Minibinder mutations against Helmi_18680

An isoleucine on a beta strand sits at the centre of this site, offering a partner both backbone hydrogen bonds and a hydrophobic side chain. It belongs to the target, the UPF0735 ACT domain-containing protein Helmi_18680 from Heliobacterium modesticaldum. All structures and binding effects here are computed, and none comes from experiment.

Target sequence: MNDGGKRFYLVDGDILPEAILKTALVNEMLAKGEVTKVSEAVEKVGLSRSAYYKYKDGVLPFREPGRSNIVSVSLLLEHHPGILSRVLNTVAAMEGNILTINQSVPEKGLAPVAFVLDRSRMSVDLPRLLAELRQLTGVRSAQLVGSEEE

Starting 90-residue minibinder: MEVLELYKKYLENPDEENFNELAKVLGITKTPPDDEEEEKIAEFAAEKIKAKVAVHVEIGGQPFVAPFMKDGQIKFYNKEGLKKLYEKLQ

Predicted structure:
Amino acid sequence: MNDGGKRFYLVDGDILPEAILKTALVNEMLAKGEVTKVSEAVEKVGLSRSAYYKYKDGVLPFREPGRSNIVSVSLLLEHHPGILSRVLNTVAAMEGNILTINQSVPEKGLAPVAFVLDRSRMSVDLPRLLAELRQLTGVRSAQLVGSEEE
Amino acid sequence: MEVLELYKKYLENPDEENFNELAKVLGITKTPPDDEEEEKIAEFAAEKIKAKVAVHVEIGGQPFVAPFMKDGQIKFYNKEGLKKLYEKLQ
């Protein structure tokens, strides 16, 4: 250990040893409730209990940034009539569901706006949504802030 | 009147009159409640966050509720957003 604590790496699953891949599978089965006992899970995948306990805390699922259906988008809008309406029309046309909108006091002709978006039914991905928003007149910037999910 | 002045006026004294002036500039239209459930949730949520009142609006063709509160922001919630807010406050 290089710094007195755990060091993690992002590694292509195709090059991982089979025991590590099976450990990840067992962790998933237990988390989903497909099995309730470690002994049952390891038997199903052909992994020893000792190997499982050796690796179980060192193998974590990689969570892609786009997996959450609830995301926050931050915008910087010029404060002209109808710009907010145009933004919301654009999101609705892509079937985005805007749960909340927070609009801050304009500063130097620009209003910060943040909205919480449910993208579960959206017809386009987030990069396409952000690109469309950035092309709207009066939208100075648009960026993904992060997931609302804990 | 400049949009900034309308913002400041509303944020200093959040009431329906000041909101209406600001809403015209923002392209926001007042509406009746979308349904009875939304009306009840909006009323309960406004009470929990100590908002003076809540109005129902439409922005870009979508329904929202705007509680009147003195916290430096203008906030809009749709029905699902109100439900999540209410659940958080329980």

The binder's third strand pairs with the target strand around that isoleucine, Ile101. Its first two strands meet target Leu84 and Leu88 on a helix, and its first helix reaches target His79, Val105 and Pro106. Each candidate mutates the parent, meaning the best binder so far.

The first candidate carries A23G, G27D, K75Q and F76Y. Binder Ala23 has no steady target contact, the Gly27 backbone hydrogen-bonds to target Ser85, Lys75 rests on target Asn102, and Phe76 meets target Ile101 through backbone and ring. Computed binding goes up, and this becomes the parent. Asp27 touches target Pro81 and hydrogen-bonds to Ser85 and the Gly82 backbone, Gln75 bonds to target Asn102, and Tyr76 keeps the old contacts. Aspartate suits the start of a helix, so its bonds may help, but no mutation is isolated.

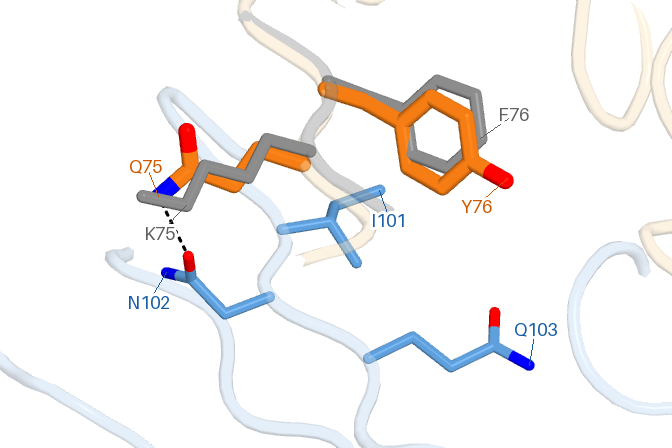
F76Y and K75Q beside target Ile101, Asn102 and Gln103, with old side chains gray, new ones orange and target residues blue. Only one of the repeated predictions is pictured each time, with dashes for its possible hydrogen bonds; only those that persist from model to model count as bonds in the text.

I59L and F64W alter two hydrophobic strand residues. In the parent, Ile59 lies against target Leu84 and Leu88, and Phe64 against target Leu88 and Ile101. The pair sends computed binding up and is kept. Leu59 touches the same leucines, while Trp64 also reaches target Ile98. Fuller hydrophobic packing probably outweighs the loss of binder Gln62's bond to the target Leu88 backbone and of Asp27's contact with target Pro81, though either mutation could be responsible.

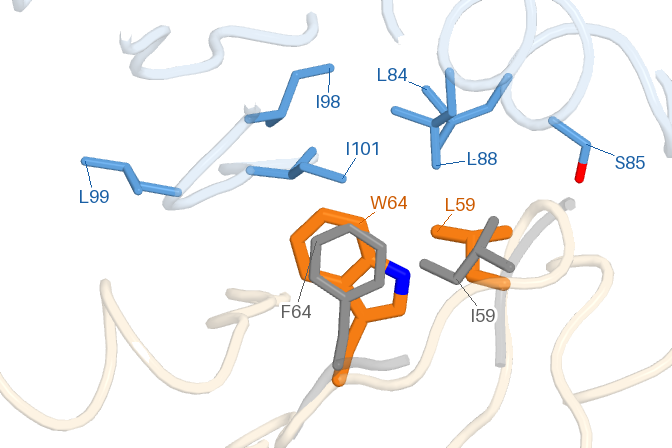
F64W and I59L with target Leu84, Leu88, Ile98 and Ile101.

Next come G60T, Y76I and Y77T. The binder's Gly60 backbone bonds to target Ser85, Tyr76 pairs with target Ile101 and now also bonds to Gln103, and Tyr77 leans on target Thr100. Computed binding goes down sharply, so the parent stays. The binder cannot be placed reliably, leaving its new contacts unknown. Losing two aromatic rings may weaken the packing, or the loop may need glycine's flexibility.

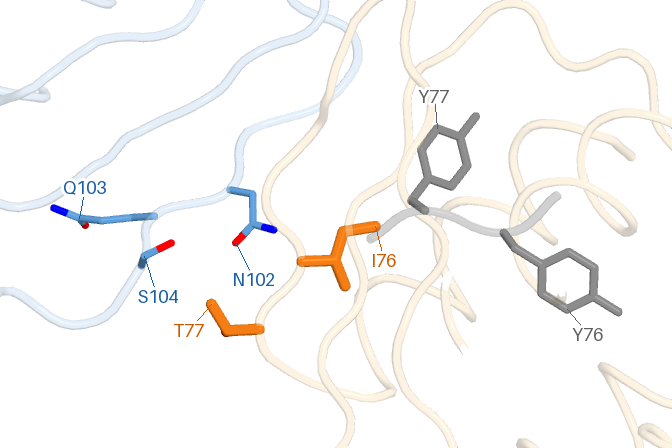
Y76I and Y77T near target Asn102, Gln103 and Ser104, with the parent overlaid on the new pose.

Another candidate combines D15T, V25A, A54V and G72Y. Binder Asp15 and Ala54 lack steady target contacts, Val25 grazes target His79, and Gly72, in the loop before the third strand, pairs its backbone with target Val105. Here computed binding goes far down, and the set is dropped. No dependable arrangement emerges. G72Y is a suspect because it alters the only firm contact among the four.

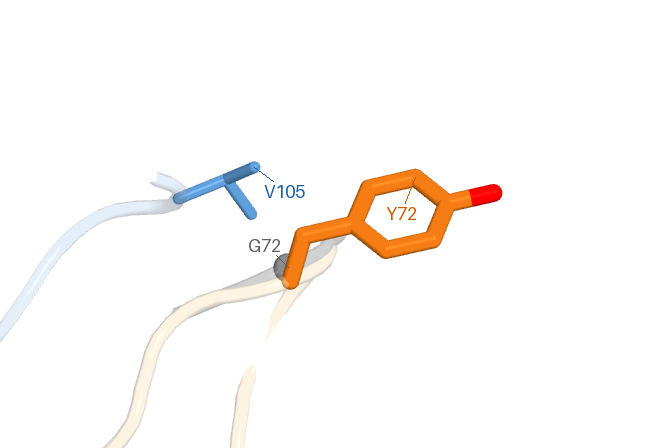
G72Y with target Val105.

V25A and G72Y, at the contacts with target His79 and Val105, are then joined by T31I, in a binder loop with no steady target contact. Computed binding again goes down steeply, and the parent is retained. The binder's position is uncertain, but the repeat points toward the two shared mutations.

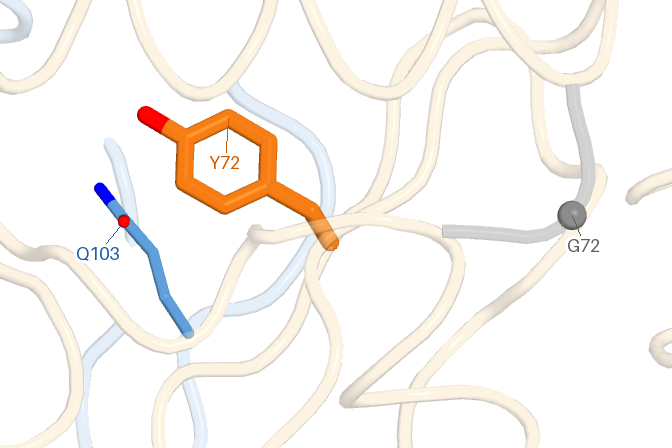
G72Y near target Gln103, with the parent superimposed.

The same V25A and G72Y appear with K84R, whose original lysine lies on target Leu99 from the binder's fourth helix. The result is a large step down in computed binding, and nothing is kept. With no trustworthy model of the complex, the arginine's effect cannot be separated from that of the recurring pair.

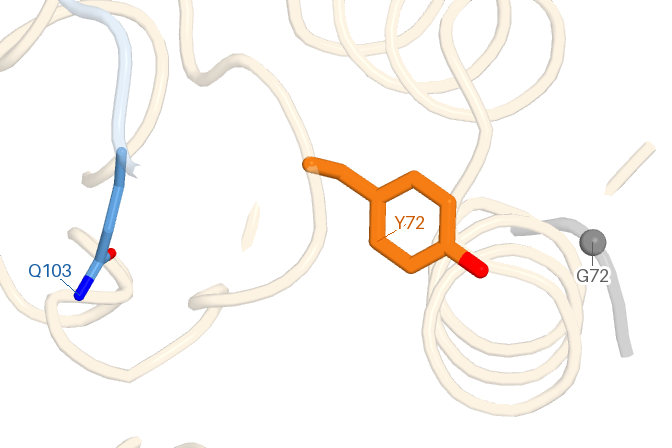
G72Y and target Gln103, with the parent laid over the candidate.

W64G, G72I and Y77Q each change an interface residue. Binder Trp64 covers target Leu88, Ile98 and Ile101, Gly72 pairs with target Val105, and Tyr77 touches target Thr100. Computed binding goes down heavily, leaving the parent in place. The docking is unresolved. Removing the tryptophan would uncover a hydrophobic patch, and branched isoleucine may resist a loop shape that glycine allows.

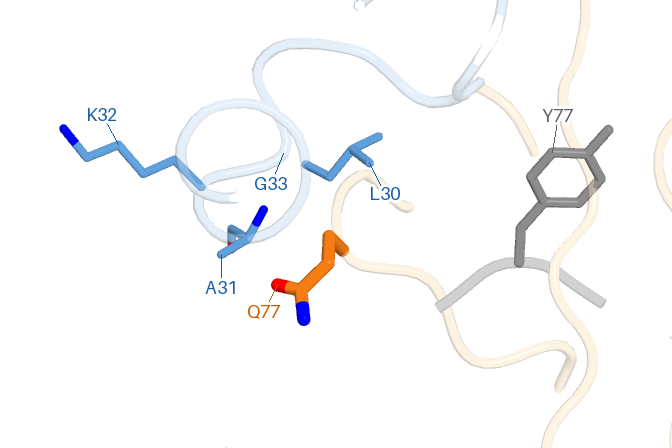
Y77Q near target Leu30, Ala31, Lys32 and Gly33, with the parent overlaid.

G72Y and Q73T change neighbours that hydrogen-bond to target Val105 and Ser104, respectively. Together they take computed binding far down and are discarded. Again no reliable complex forms, this time with binder Val25 intact. Replacing Gly72 is the common thread, plausibly because a side chain there crowds the target or distorts the entry into the paired strand.

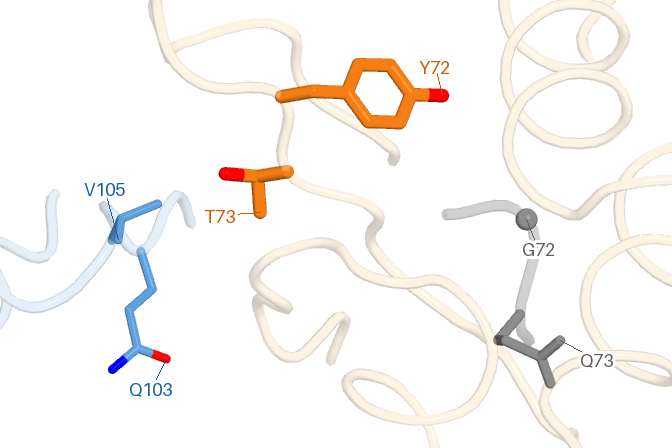
Q73T and G72Y with target Gln103 and Val105, the parent superimposed.

Y10F accompanies Q73T in the next candidate. Binder Tyr10 makes no lasting target contact, while Gln73 bonds to target Ser104. Computed binding holds about level, and the parent stays. Thr73 only brushes target Gln103 and Ser104, so the glutamine's bond appears dispensable, which further implicates G72Y in the preceding drop.

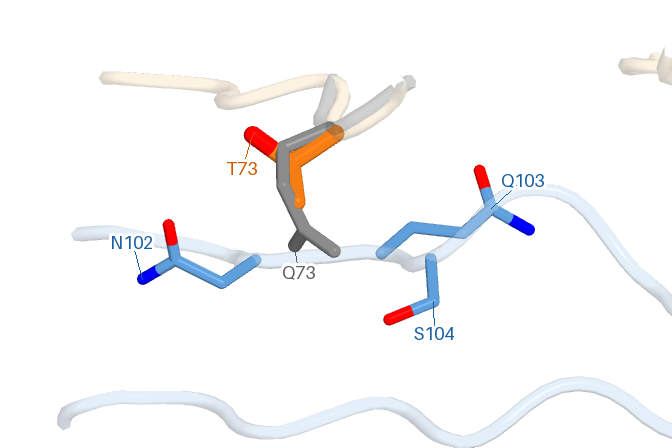
Q73T beside target Asn102, Gln103 and Ser104.

D27H, W64A and G81I follow. Binder Asp27 bonds to target Ser85, Trp64 covers the hydrophobic patch, and Gly81 lightly touches target Leu99 and Thr100. Computed binding goes down by a wide margin, and none is carried forward. The model gives no credible placement. Loss of the large ring is a likely cause, though removing the aspartate or adding bulk at position 81 could also contribute.

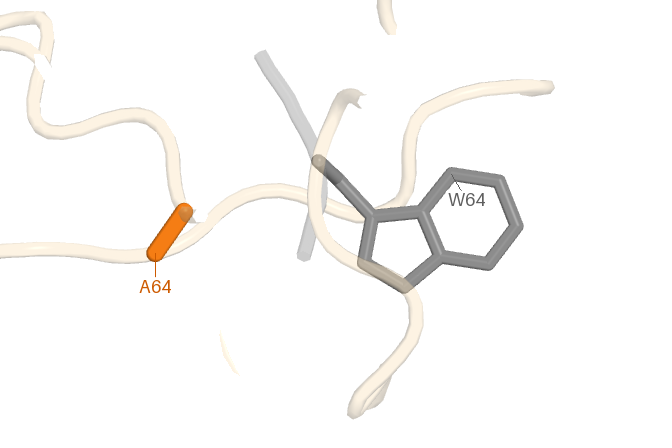
W64A with the parent overlaid and no target residue close enough to draw.

V25A, Q73K, Y76F and N78S come as a group. Binder Val25 grazes target His79, Gln73 bonds to target Ser104, and Tyr76 meets target Ile101 and Gln103. Asn78 bonds to target Asn97 and the backbones of Ile98 and Leu99. There is little change in computed binding, so the parent remains. Phe76 and Ser78 preserve the bonds to the target backbone, while those to target Asn97, Gln103 and Ser104 disappear, as does Asp27's bond to target Ser85. Backbone pairing seems to matter more than these side-chain bonds. Ala25 has no steady contact, and its tolerance here argues against V25A causing the earlier drops.

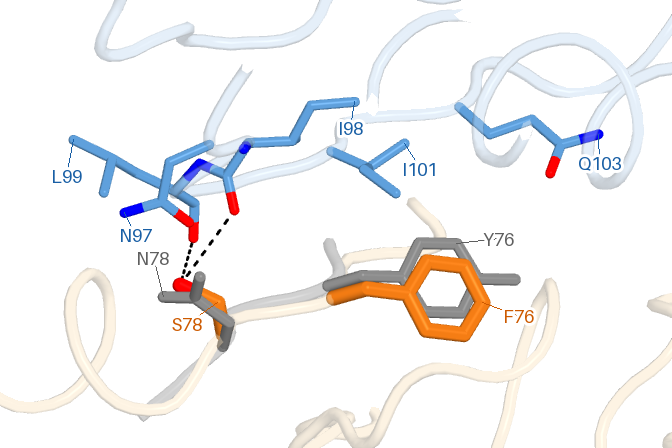
Y76F and N78S with target Asn97, Ile98, Leu99, Ile101 and Gln103.

Q73K and N78S, at the contacts with target Ser104 and Asn97 to Leu99, are also combined with V3I. Binder Val3 nestles against target His79, Val105 and Pro106. This time computed binding goes down, and the candidate is set aside. Ile3 keeps only target Pro106, Lys73 makes glancing contacts, and Ser78 again lacks the bond to target Asn97. The longer isoleucine may fit poorly between the target loops, although the previous candidate also differs at positions 25 and 76.

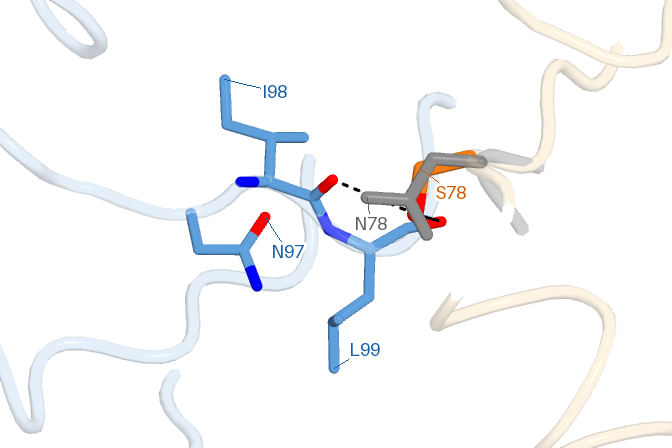
N78S beside target Asn97, Ile98 and Leu99.

K52A and V53P fall in the binder's first strand, where neither original residue steadily touches the target. Computed binding probably goes down, and the parent is unchanged. The new residues make no steady contact either, so contacts offer no explanation. Proline lacks a backbone amide hydrogen and may disturb the binder's own sheet.

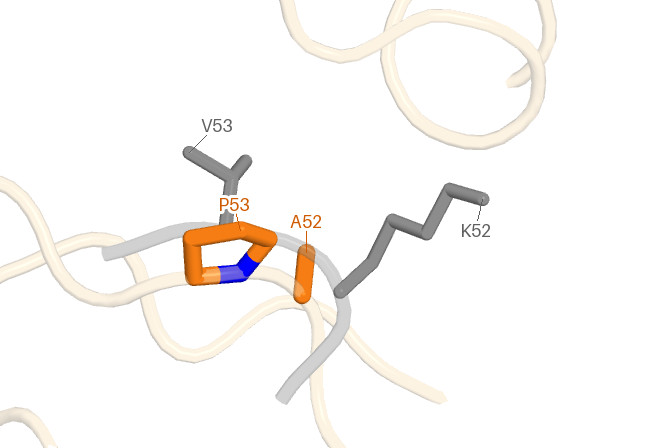
K52A and V53P, with no target residue near enough to show.

L11I, K30A and T31I affect the binder's first helix and a loop, all at positions without steady target contact. Computed binding goes up slightly, making this the parent. The replacements gain no contacts, so the interface does not explain the small rise.

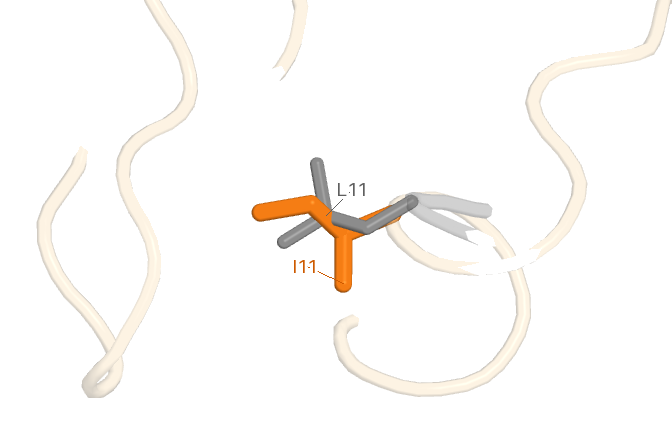
L11I, with no target residue within drawing range.

That candidate is the best overall, with computed binding far above the start. It carries L11I, A23G, G27D, K30A, T31I, I59L, F64W, K75Q and F76Y.

Final sequence: MEVLELYKKYIENPDEENFNELGKVLDITAIPPDDEEEEKIAEFAAEKIKAKVAVHVELGGQPWVAPFMKDGQIQYYNKEGLKKLYEKLQ

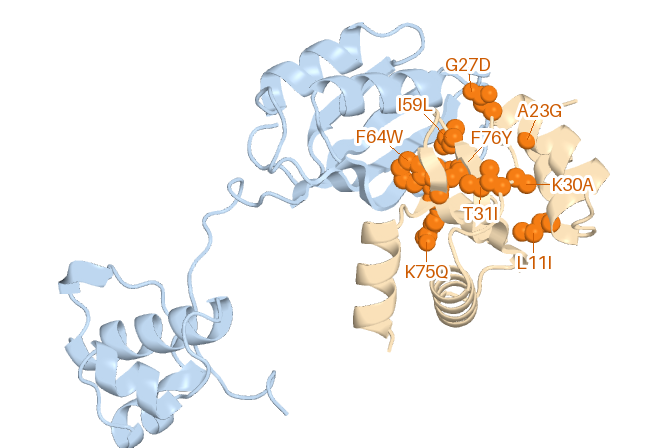
The final complex, with the target pale blue, the binder pale orange and side chains that differ from the start as orange spheres.

The predictions favor a binder that extends the target's sheet, with binder Gly72, Ile74, Tyr76 and Asn78 pairing through their backbones with target Val105, Gln103, Ile101 and Leu99. They favor glycine at binder position 72 and accept tyrosine or phenylalanine at 76, asparagine or serine at 78, and several polar side chains at 73. Beside the strand, the target's Leu84, Leu88, Ile98 and Ile101 are best covered by an aliphatic residue at binder position 59 and a large aromatic at 64, here leucine and tryptophan. The best model also keeps a compact valine at 3 and a hydrogen-bonding aspartate at 27.

The clearest thing the predictions disfavor is a bulky side chain at binder position 72. Shrinking Trp64 also looks costly, though it is only seen alongside other mutations. Weaker evidence warns against replacing Gly60 together with both tyrosines at 76 and 77, enlarging Val3, or putting proline in the first strand.